Engineer: The target is a bacterial cyclic nucleotide-binding domain-containing protein: MVEIDPFLILEEEEYEDGDVILKEGTSTDWIYIILEGRVRIQKSTPKGVVSITTLGEERVVGEMAFLEKGKVPRAASAVALGYVRLGVLDHDKLTKEYDSLSPVFKKLILTLVRRLRYVTDAAVRFITKQ

The starting antibody Fv is: VH: EVQLVQSGAEVKKPGESLRISCKGSGYKFTRYSIEWVRQMPGKGLEWMGDINLSYSRTNYSPSFQGHVTISADKSISTAYLQWSSLKASDTAMYYCAREDEKNGRAFEYWGQGTLVTVSS VL: DIVMTQTPLSLPVTPGEPASISCKSSQSLLFPGSNINFLTWYLQKPGQSPQLLIYWASKRASGVPDRFSGSGSGTDFTLKISRVEAEDVGVYYCQNTLGNTFTFGQGTKLEIK

Here is the predicted structure of the unmutated complex.
């Protein structure tokens, strides 16, 4: 289990089955950690909604928009599977830590984020081909 | 219960400075950008710019870059639109707006508007 | 900046008849890797702040009557009102909500003949 410093959690939020935690295409850049339950990551396509993956406890949700500084709309939706409890991470503390990284390390992180976005898009295209 | 409440109407002379405000309530103020929109008398809507309150980052429409300043005071949940030297052509209605959490960058919430009149 | 062009700029309509407004963008509003077009429609009734009608080109906002519908993709978009009512009078705006700037069309003033 990966433990998060409790001082990084500003508050907790609770969700019921099917609740949309994060919506694809929005400008928000807040980031969460799953304290309890499971969250489905999904993406809208012309052929319907496609499930990308399911995240469980200790996993982070919303990191891509945060790392991209809210400049890119959210790539996917996050939906509660059953009861979910999330920790809302301290955006100011995380931003300060990210901004203190060397320029090379920031570039490395953004390279990984862009590659993940590319692979996710490719996987969705593969799943939805007939 | 999301509300955006703007400061009252202003009557000013050319060359004077002005700051108008937009106070957000009923939501976590720093989670959303505040958008500014101008509407000149009898004219359409013009997006002026915004401030991302998470990163304190401003973006301006090219038409307004260098002509106005967008800022905020997070401690009182208030965004500002400011001129250092007003012109008669700044006479307009000014709206603040915020996107909805779920409506894909659409401006769901609007302030009531602040009428600014600049005349000699 | 993405330029948004609306036609017509003035639209007189007989009550009960359909209305259609065109909006064209200078660049595609389709978000890469998705079927989401970042095109938004608003109505500004006389003396009021704008109100949201349609987002993502075709999704009605909460409380918007089903006589309003949006369609289109890429650079060409249409707002339709199947049966115009007196309360529909006002100025309709399309808006680009893709990228870092959120430019509006010029507006289409809908009036009752």
């Amino acid at each position: 289990m990966v433990e998060i410093d409790p001082f990084l959690i500003l508050e907790e939020e609770e969700y019921e089955d099917g609740d949309v935690i994060l919506k694809e295409g929005t400008s928000t850049d807040w980031i969460y950690i799953i304290l309890e339950g499971r969250v489905r990551i999904q993406k809208s396509t012309p052929k319907g909604v496609v499930s990308i993956t399911t995240l469980g406890e200790e996993r982070v949700v919303g990191e891509m928009a945060f790392l991209e500084k809210g400049k890119v709309p959210r790539a996917a939706s996050a939906v509660a599977l059953g009861y979910v409890r999330l920790g809302v991470l301290d955006h100011d503390k995380l931003t300060k830590e990210y901004d203190s990284l060397s320029p090379v390390f920031k570039k490395l992180i953004l390279t990984l984020v862009r590659r993940l976005r590319y692979v996710t898009d490719a996987a969705v295209r593969f799943i939805t081909k007939q | 219960e999301v509300q955006l409440v703007q400061s009252g109407a202003e009557v000013k002379k050319p060359g004077e400075s002005l700051r108008i405000s937009c106070k957000g309530s009923g939501y976590k103020f720093t989670r959303y950008s505040i958008e500014w929109v101008r509407q000149m008398p009898g004219k359409g809507l013009e997006w002026m710019g915004d401030i991302n309150l998470s990163y304190s980052r401003t973006n301006y429409s090219p038409s307004f870059q260098g002509h106005v300043t967008i800022s905020a005071d997070k401690s009182i949940s208030t965004a500002y639109l400011q001129w250092s030297s007003l012109k008669a052509s700044d006479t307009a209605m000014y709206y603040c707006a915020r996107e909805d959490e779920k409506n894909g960058r659409a401006f769901e919430y609007w302030g009531q508007g602040t009428l600014v009149t600049v005349s000699s | 900046d993405i330029v948004m062009t609306q036609t017509p700029l003035s639209l007189p309509v007989t009550p009960g008849e359909p209305a259609s407004i065109s909006c064209k963008s200078s660049q595609s509003l389709l978000f890469p890797g998705s079927n989401i077009n970042f095109l938004t429609w608003y109505l500004q009734k006389p003396g009021q702040s704008p109100q949201l009608l349609i987002y993502w080109a075709s999704k009605r906002a909460s409380g918007v009557p089903d006589r309003f519908s949006g369609s289109g993709s890429g650079t060409d978009f249409t707002l339709k009102i199947s049966r115009v009512e007196a309360e529909d009078v006002g100025v309709y705006y399309c808006q680009n909500t893709l990228g870092n700037t959120f430019t509006f069309g010029q507006g289409t003033k809908l009036e009752i003949k």

Where does it sit?

Analyst: Mostly on target loops around Lys23 to Trp30 and Lys69 to Pro73, flanked by Glu11 and Glu13 on a strand and His91 and Thr95 on a helix. Binder residues carry HC or LC for heavy or light chain, numbered sequentially along each; unlabelled residues are the target's. None of these binders has been made or assayed, so every structure and binding effect is a prediction.

Engineer: Take HC Arg57→Lys. The arginine hydrogen-bonds to the Lys69 backbone and lies against Lys71.

Analyst: That swap is expected to reduce affinity sharply, and the mutant has no reliable placement. Charge is preserved, so arginine's reach or its broad hydrogen-bonding tip probably matters.

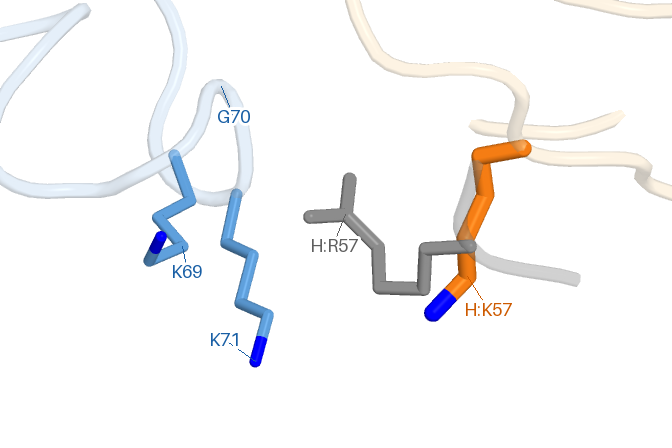
HC Arg57→Lys beside target Lys69, Gly70 and Lys71, with the old side chain gray, the new one orange and target residues blue. The close-ups each come from a single predicted structure, whose polar contacts are dashed; the text follows the consensus of the predictions, so the two can differ.

Engineer: What about HC Thr30→Ser, HC Tyr32→Gly and HC Lys102→Pro? The tyrosine rests on Thr28, while the threonine grazes Trp30 and the lysine grazes Lys23.

Analyst: Together they are expected to reduce affinity. The binding geometry is uncertain. Lost ring packing or altered loop shapes could be responsible, but I can't separate the swaps.

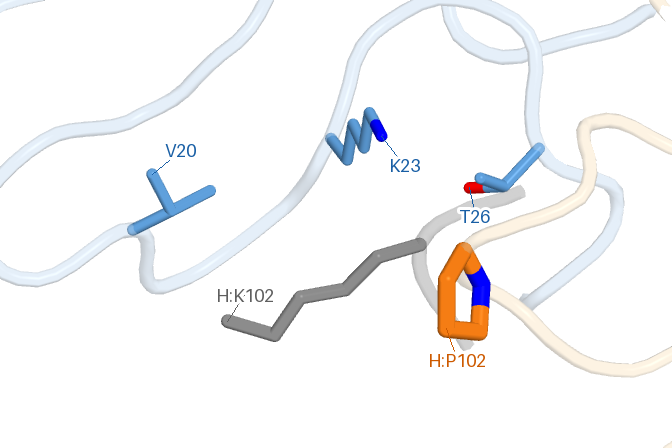
HC Lys102→Pro with target Val20, Lys23 and Thr26.

Engineer: Consider HC Ser33→Trp, HC Asn52→Gln and HC Tyr55→Asp. The serine has no lasting contact and the asparagine hydrogen-bonds to Asp29. The tyrosine meets Asp29, Lys69, His91 and Thr95 and bonds to the Phe66 backbone.

Analyst: This mutant is expected to enhance affinity greatly and becomes the incumbent. HC Trp33 bonds to the Ser27 backbone and packs against Ser27 and Lys71. HC Gln52 keeps the Asp29 bond, and HC Asp55 touches just His91 and Thr95. HC Glu35 and HC Asp50 gain salt bridges to Lys71. Surrounding that lysine with a ring and acids plausibly helps, though this comparison credits no single swap.

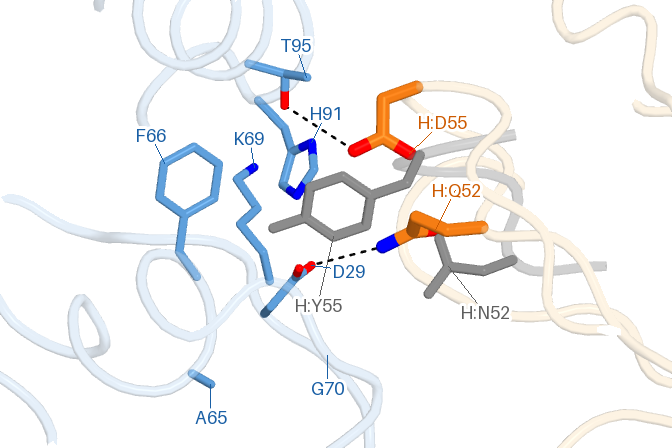
HC Tyr55→Asp and HC Asn52→Gln near target Asp29, Lys69, His91 and Thr95.

Engineer: And HC Thr30→Leu? In the incumbent, that threonine makes no consistent contact.

Analyst: It is expected to enhance affinity, so we carry it forward. The leucine packs against Trp30, and its backbone hydrogen-bonds to that residue. Covering the indole with a nonpolar side chain is the likely benefit. HC Arg57 also trades its Asp29 salt bridge for one with Asp99.

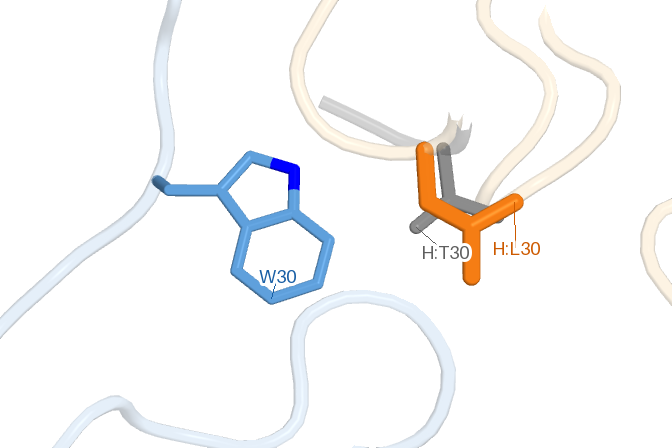
HC Thr30→Leu next to target Trp30.

Engineer: How does LC Asn35→Ser fare? The asparagine sits against Pro46.

Analyst: Predicted affinity is essentially unchanged, and the incumbent stays. Serine also reaches Pro46, suggesting the amide is dispensable.

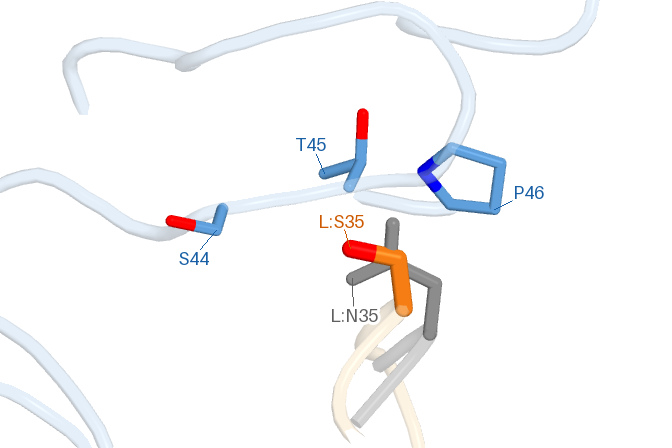
LC Asn35→Ser beside target Ser44, Thr45 and Pro46.

Engineer: Try HC Arg31→Trp, HC Asp50→Gln and LC Phe31→Val. The arginine pairs with Glu11 and Glu13, lies on Trp30 and bonds to the target's Tyr32. The aspartate pairs with Lys71, and the phenylalanine covers Pro73.

Analyst: They are expected to reduce affinity substantially. No dependable complex emerges. Removing charges that complement the target is a plausible cause, although the smaller valine could contribute.

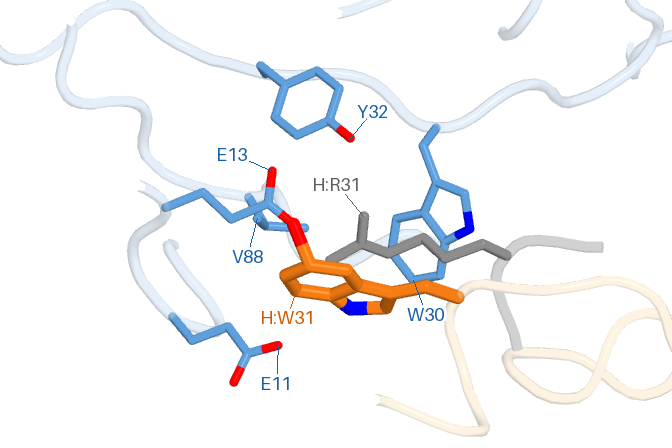
HC Arg31→Trp among target Glu11, Glu13, Trp30 and Tyr32.

Engineer: Suppose we restore the tyrosine with HC Asp55→Tyr. The aspartate touches His91 and Thr95, hydrogen-bonding to the latter.

Analyst: On its own, that reversal is expected to reduce affinity greatly. Tyrosine regains Lys69 and the Phe66 backbone, but HC Leu30 loses its packing on Trp30 and HC Trp33 its packing on Lys71. I infer that the bulky ring shifts the binder off more valuable contacts.

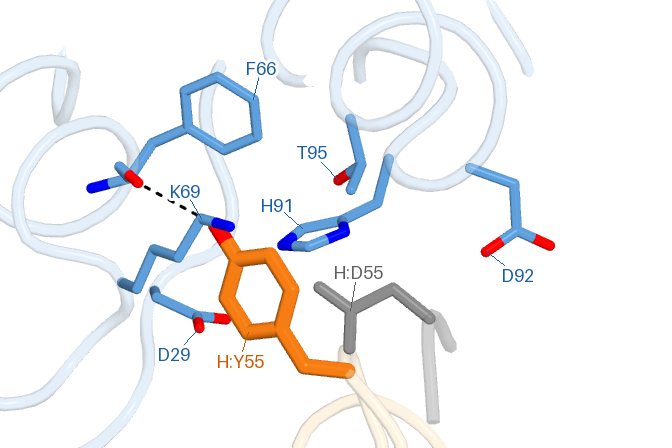
HC Asp55→Tyr near target Phe66, Lys69, His91 and Thr95.

Engineer: What of HC Gln52→Leu, HC Ser54→Arg and HC Arg57→Glu? The glutamine bonds to Asp29 and His91. The serine touches Trp30 and bonds to His91. The arginine pairs with Asp99 and lies against the like-charged Lys69.

Analyst: The set is expected to reduce affinity markedly. HC Arg54 gains a salt bridge to Asp29, but HC Leu52 only brushes Asp29 and HC Glu57 only brushes Gly70. HC Leu30 leaves Trp30, and HC Arg31 loses Glu11. Those losses apparently outweigh the new pairing.

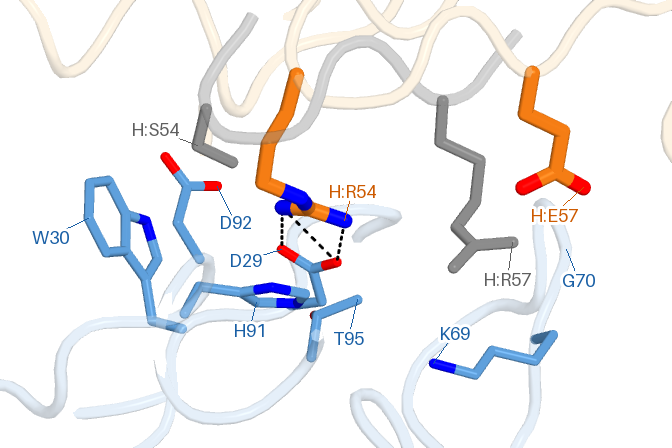
HC Ser54→Arg and HC Arg57→Glu around target Asp29, Lys69, Gly70 and His91.

Engineer: How about LC Phe31→Leu alone, where the ring covers Pro73?

Analyst: Affinity is expected to stay about level, so phenylalanine remains. Leucine covers Pro73 too, which suggests nonpolar bulk suffices without aromaticity.

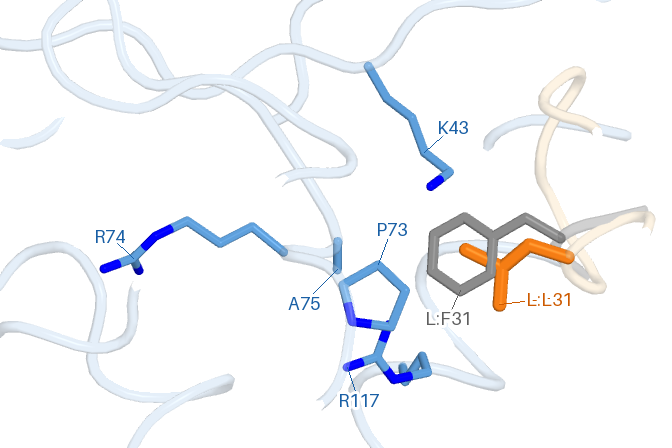
LC Phe31→Leu near target Lys43, Pro73 and Arg117.

Engineer: Now HC Arg31→Gly, HC Asp50→Asn and LC Phe31→Gly. These residues hold the Glu11 and Glu13 patch, Lys71 and Pro73, respectively.

Analyst: This combination is expected to reduce affinity severely, and its placement is unresolved. Glycines remove the side chains and asparagine removes the charge. That again fits a need for charge pairing, without isolating it.

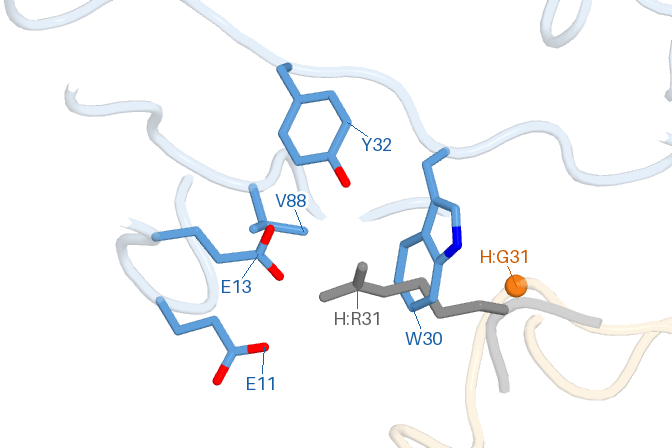
HC Arg31→Gly among target Glu11, Glu13, Trp30 and Tyr32.

Engineer: And HC Asp55→Thr, replacing the acid that touches His91 and bonds to Thr95?

Analyst: Little change in affinity is expected, and we keep aspartate. Threonine retains packing on Thr95 without the hydrogen bond. Given the tyrosine result, compactness seems more important here than charge.

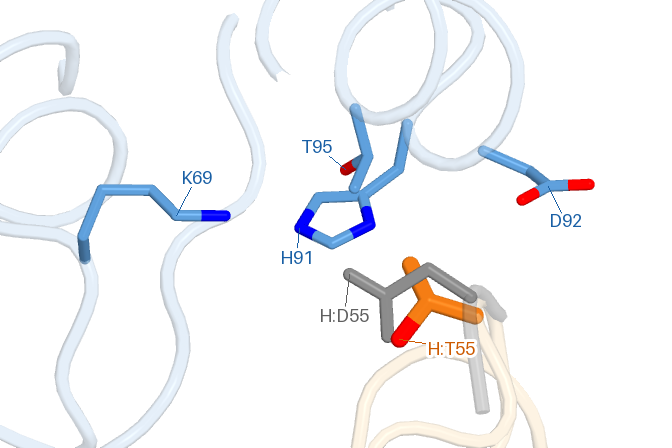
HC Asp55→Thr near target His91, Asp92 and Thr95.

Engineer: Take HC Tyr32→Trp, HC Glu35→Leu and LC Phe102→Leu. The tyrosine rests on Thr28, the glutamate pairs with Lys71, and the phenylalanine packs against that lysine.

Analyst: These are expected to reduce affinity considerably. The tryptophan reaches Thr26 as well as Thr28, but neither leucine holds the target, and HC Leu30 loses Trp30. Dismantling the surroundings of Lys71 may be the main cost, though the larger ring could share the blame.

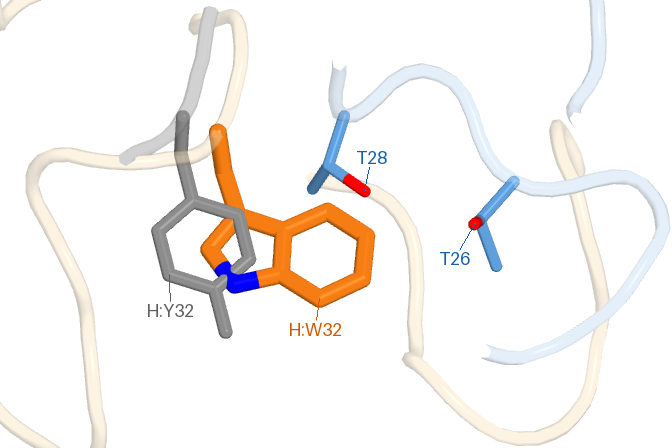
HC Tyr32→Trp beside target Thr26 and Thr28.

Engineer: What happens with HC Trp33→Ala, HC Gln52→Val and HC Asp55→Phe? The tryptophan holds Ser27 and Lys71, the glutamine bonds to Asp29 and His91, and the aspartate meets His91 and Thr95.

Analyst: Jointly they are expected to reduce affinity steeply. Alanine loses contact, and valine touches Lys71 instead of forming hydrogen bonds. Phenylalanine spreads over Asp29, Phe66, Lys69, Gly70 and His91. As with tyrosine there, a wide footprint seems no advantage, but the other swaps cloud the cause.

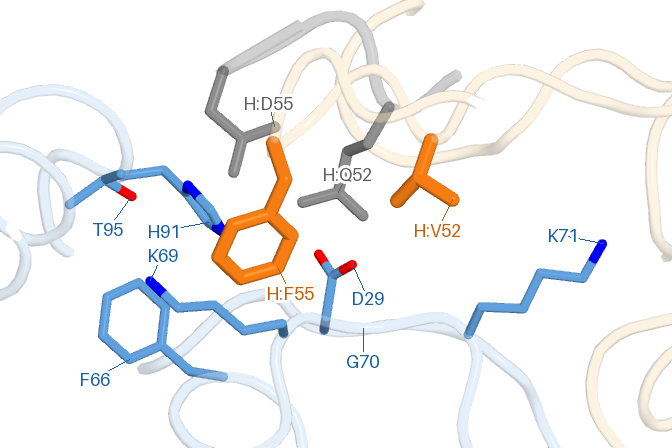
HC Asp55→Phe and HC Gln52→Val near target Asp29, Phe66, Lys71 and His91.

Engineer: Consider HC Arg57→Leu, HC Arg105→Leu and LC Phe38→Tyr. HC Arg57 meets Lys69 and Asp99. HC Arg105 lies across Gly25, Thr26 and Pro73, bonding to Ser27 and the Lys71 backbone. The phenylalanine covers Gly25 and Pro73.

Analyst: The mutant is expected to reduce affinity strongly, with no trustworthy binding arrangement. Leucine side chains cannot supply the arginines' polar interactions, a likely cost. The added hydroxyl's effect is unknown.

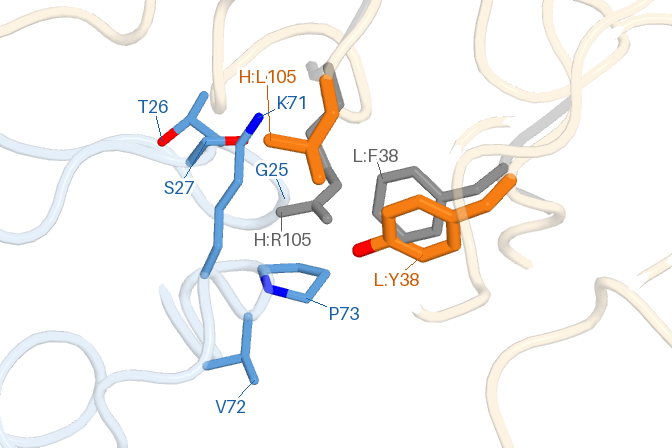
HC Arg105→Leu and LC Phe38→Tyr, overlaid on the incumbent's pose, near target Gly25, Ser27, Lys71 and Pro73.

Engineer: And HC Leu53→Pro? That leucine has no persistent target contact.

Analyst: It is expected to enhance affinity and becomes the incumbent. Proline makes no steady contact either. HC Arg57 switches from Asp99 back to Asp29, while HC Gln52 loses its Asp29 bond. The contacts don't explain the gain; proline may stiffen the loop in a useful shape.

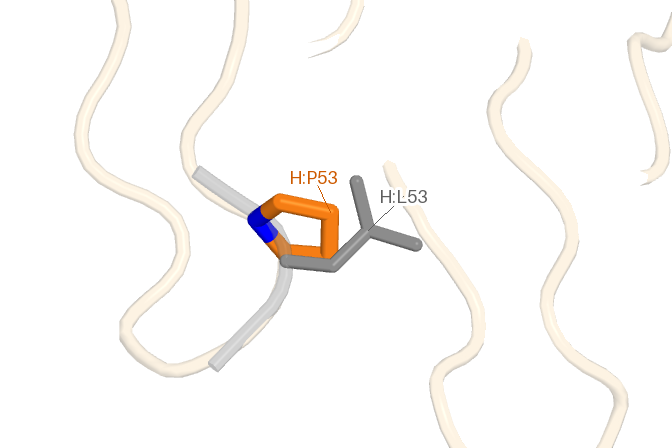
HC Leu53→Pro, with no target residue near enough to draw.

Engineer: Which design comes out best overall?

Analyst: This incumbent, carrying HC Thr30→Leu, HC Ser33→Trp, HC Asn52→Gln, HC Leu53→Pro and HC Tyr55→Asp. It is expected to enhance affinity greatly over the start, and its interface is confidently modelled.

Its sequence is: VH: EVQLVQSGAEVKKPGESLRISCKGSGYKFLRYWIEWVRQMPGKGLEWMGDIQPSDSRTNYSPSFQGHVTISADKSISTAYLQWSSLKASDTAMYYCAREDEKNGRAFEYWGQGTLVTVSS VL: DIVMTQTPLSLPVTPGEPASISCKSSQSLLFPGSNINFLTWYLQKPGQSPQLLIYWASKRASGVPDRFSGSGSGTDFTLKISRVEAEDVGVYYCQNTLGNTFTFGQGTKLEIK

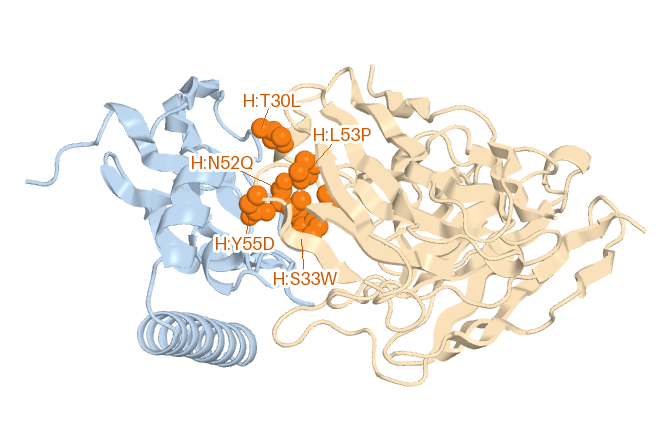
The whole final complex, with the target pale blue, the binder pale orange and side chains that differ from the start as orange spheres.

Engineer: So what does this target want from a binder?

Analyst: The predictions favor surrounding Lys71 with acids at HC 35, 50 and 99 and aromatic rings at HC 33 and LC 102. They also favor HC Arg31 facing Glu11 and Glu13, and HC Arg105 along the Ser27 loop. Those preferences rest on contacts and combined swaps.

Single swaps give firmer predictions: leucine at HC 30 against Trp30, proline at HC 53, a compact residue at HC 55 beside Thr95, and arginine over lysine at HC 57. LC 31 tolerates leucine on Pro73, and LC 35 tolerates serine. Avoid a large ring at HC 55, stripping away charged partners, and assuming that more contact at one position improves the whole interface.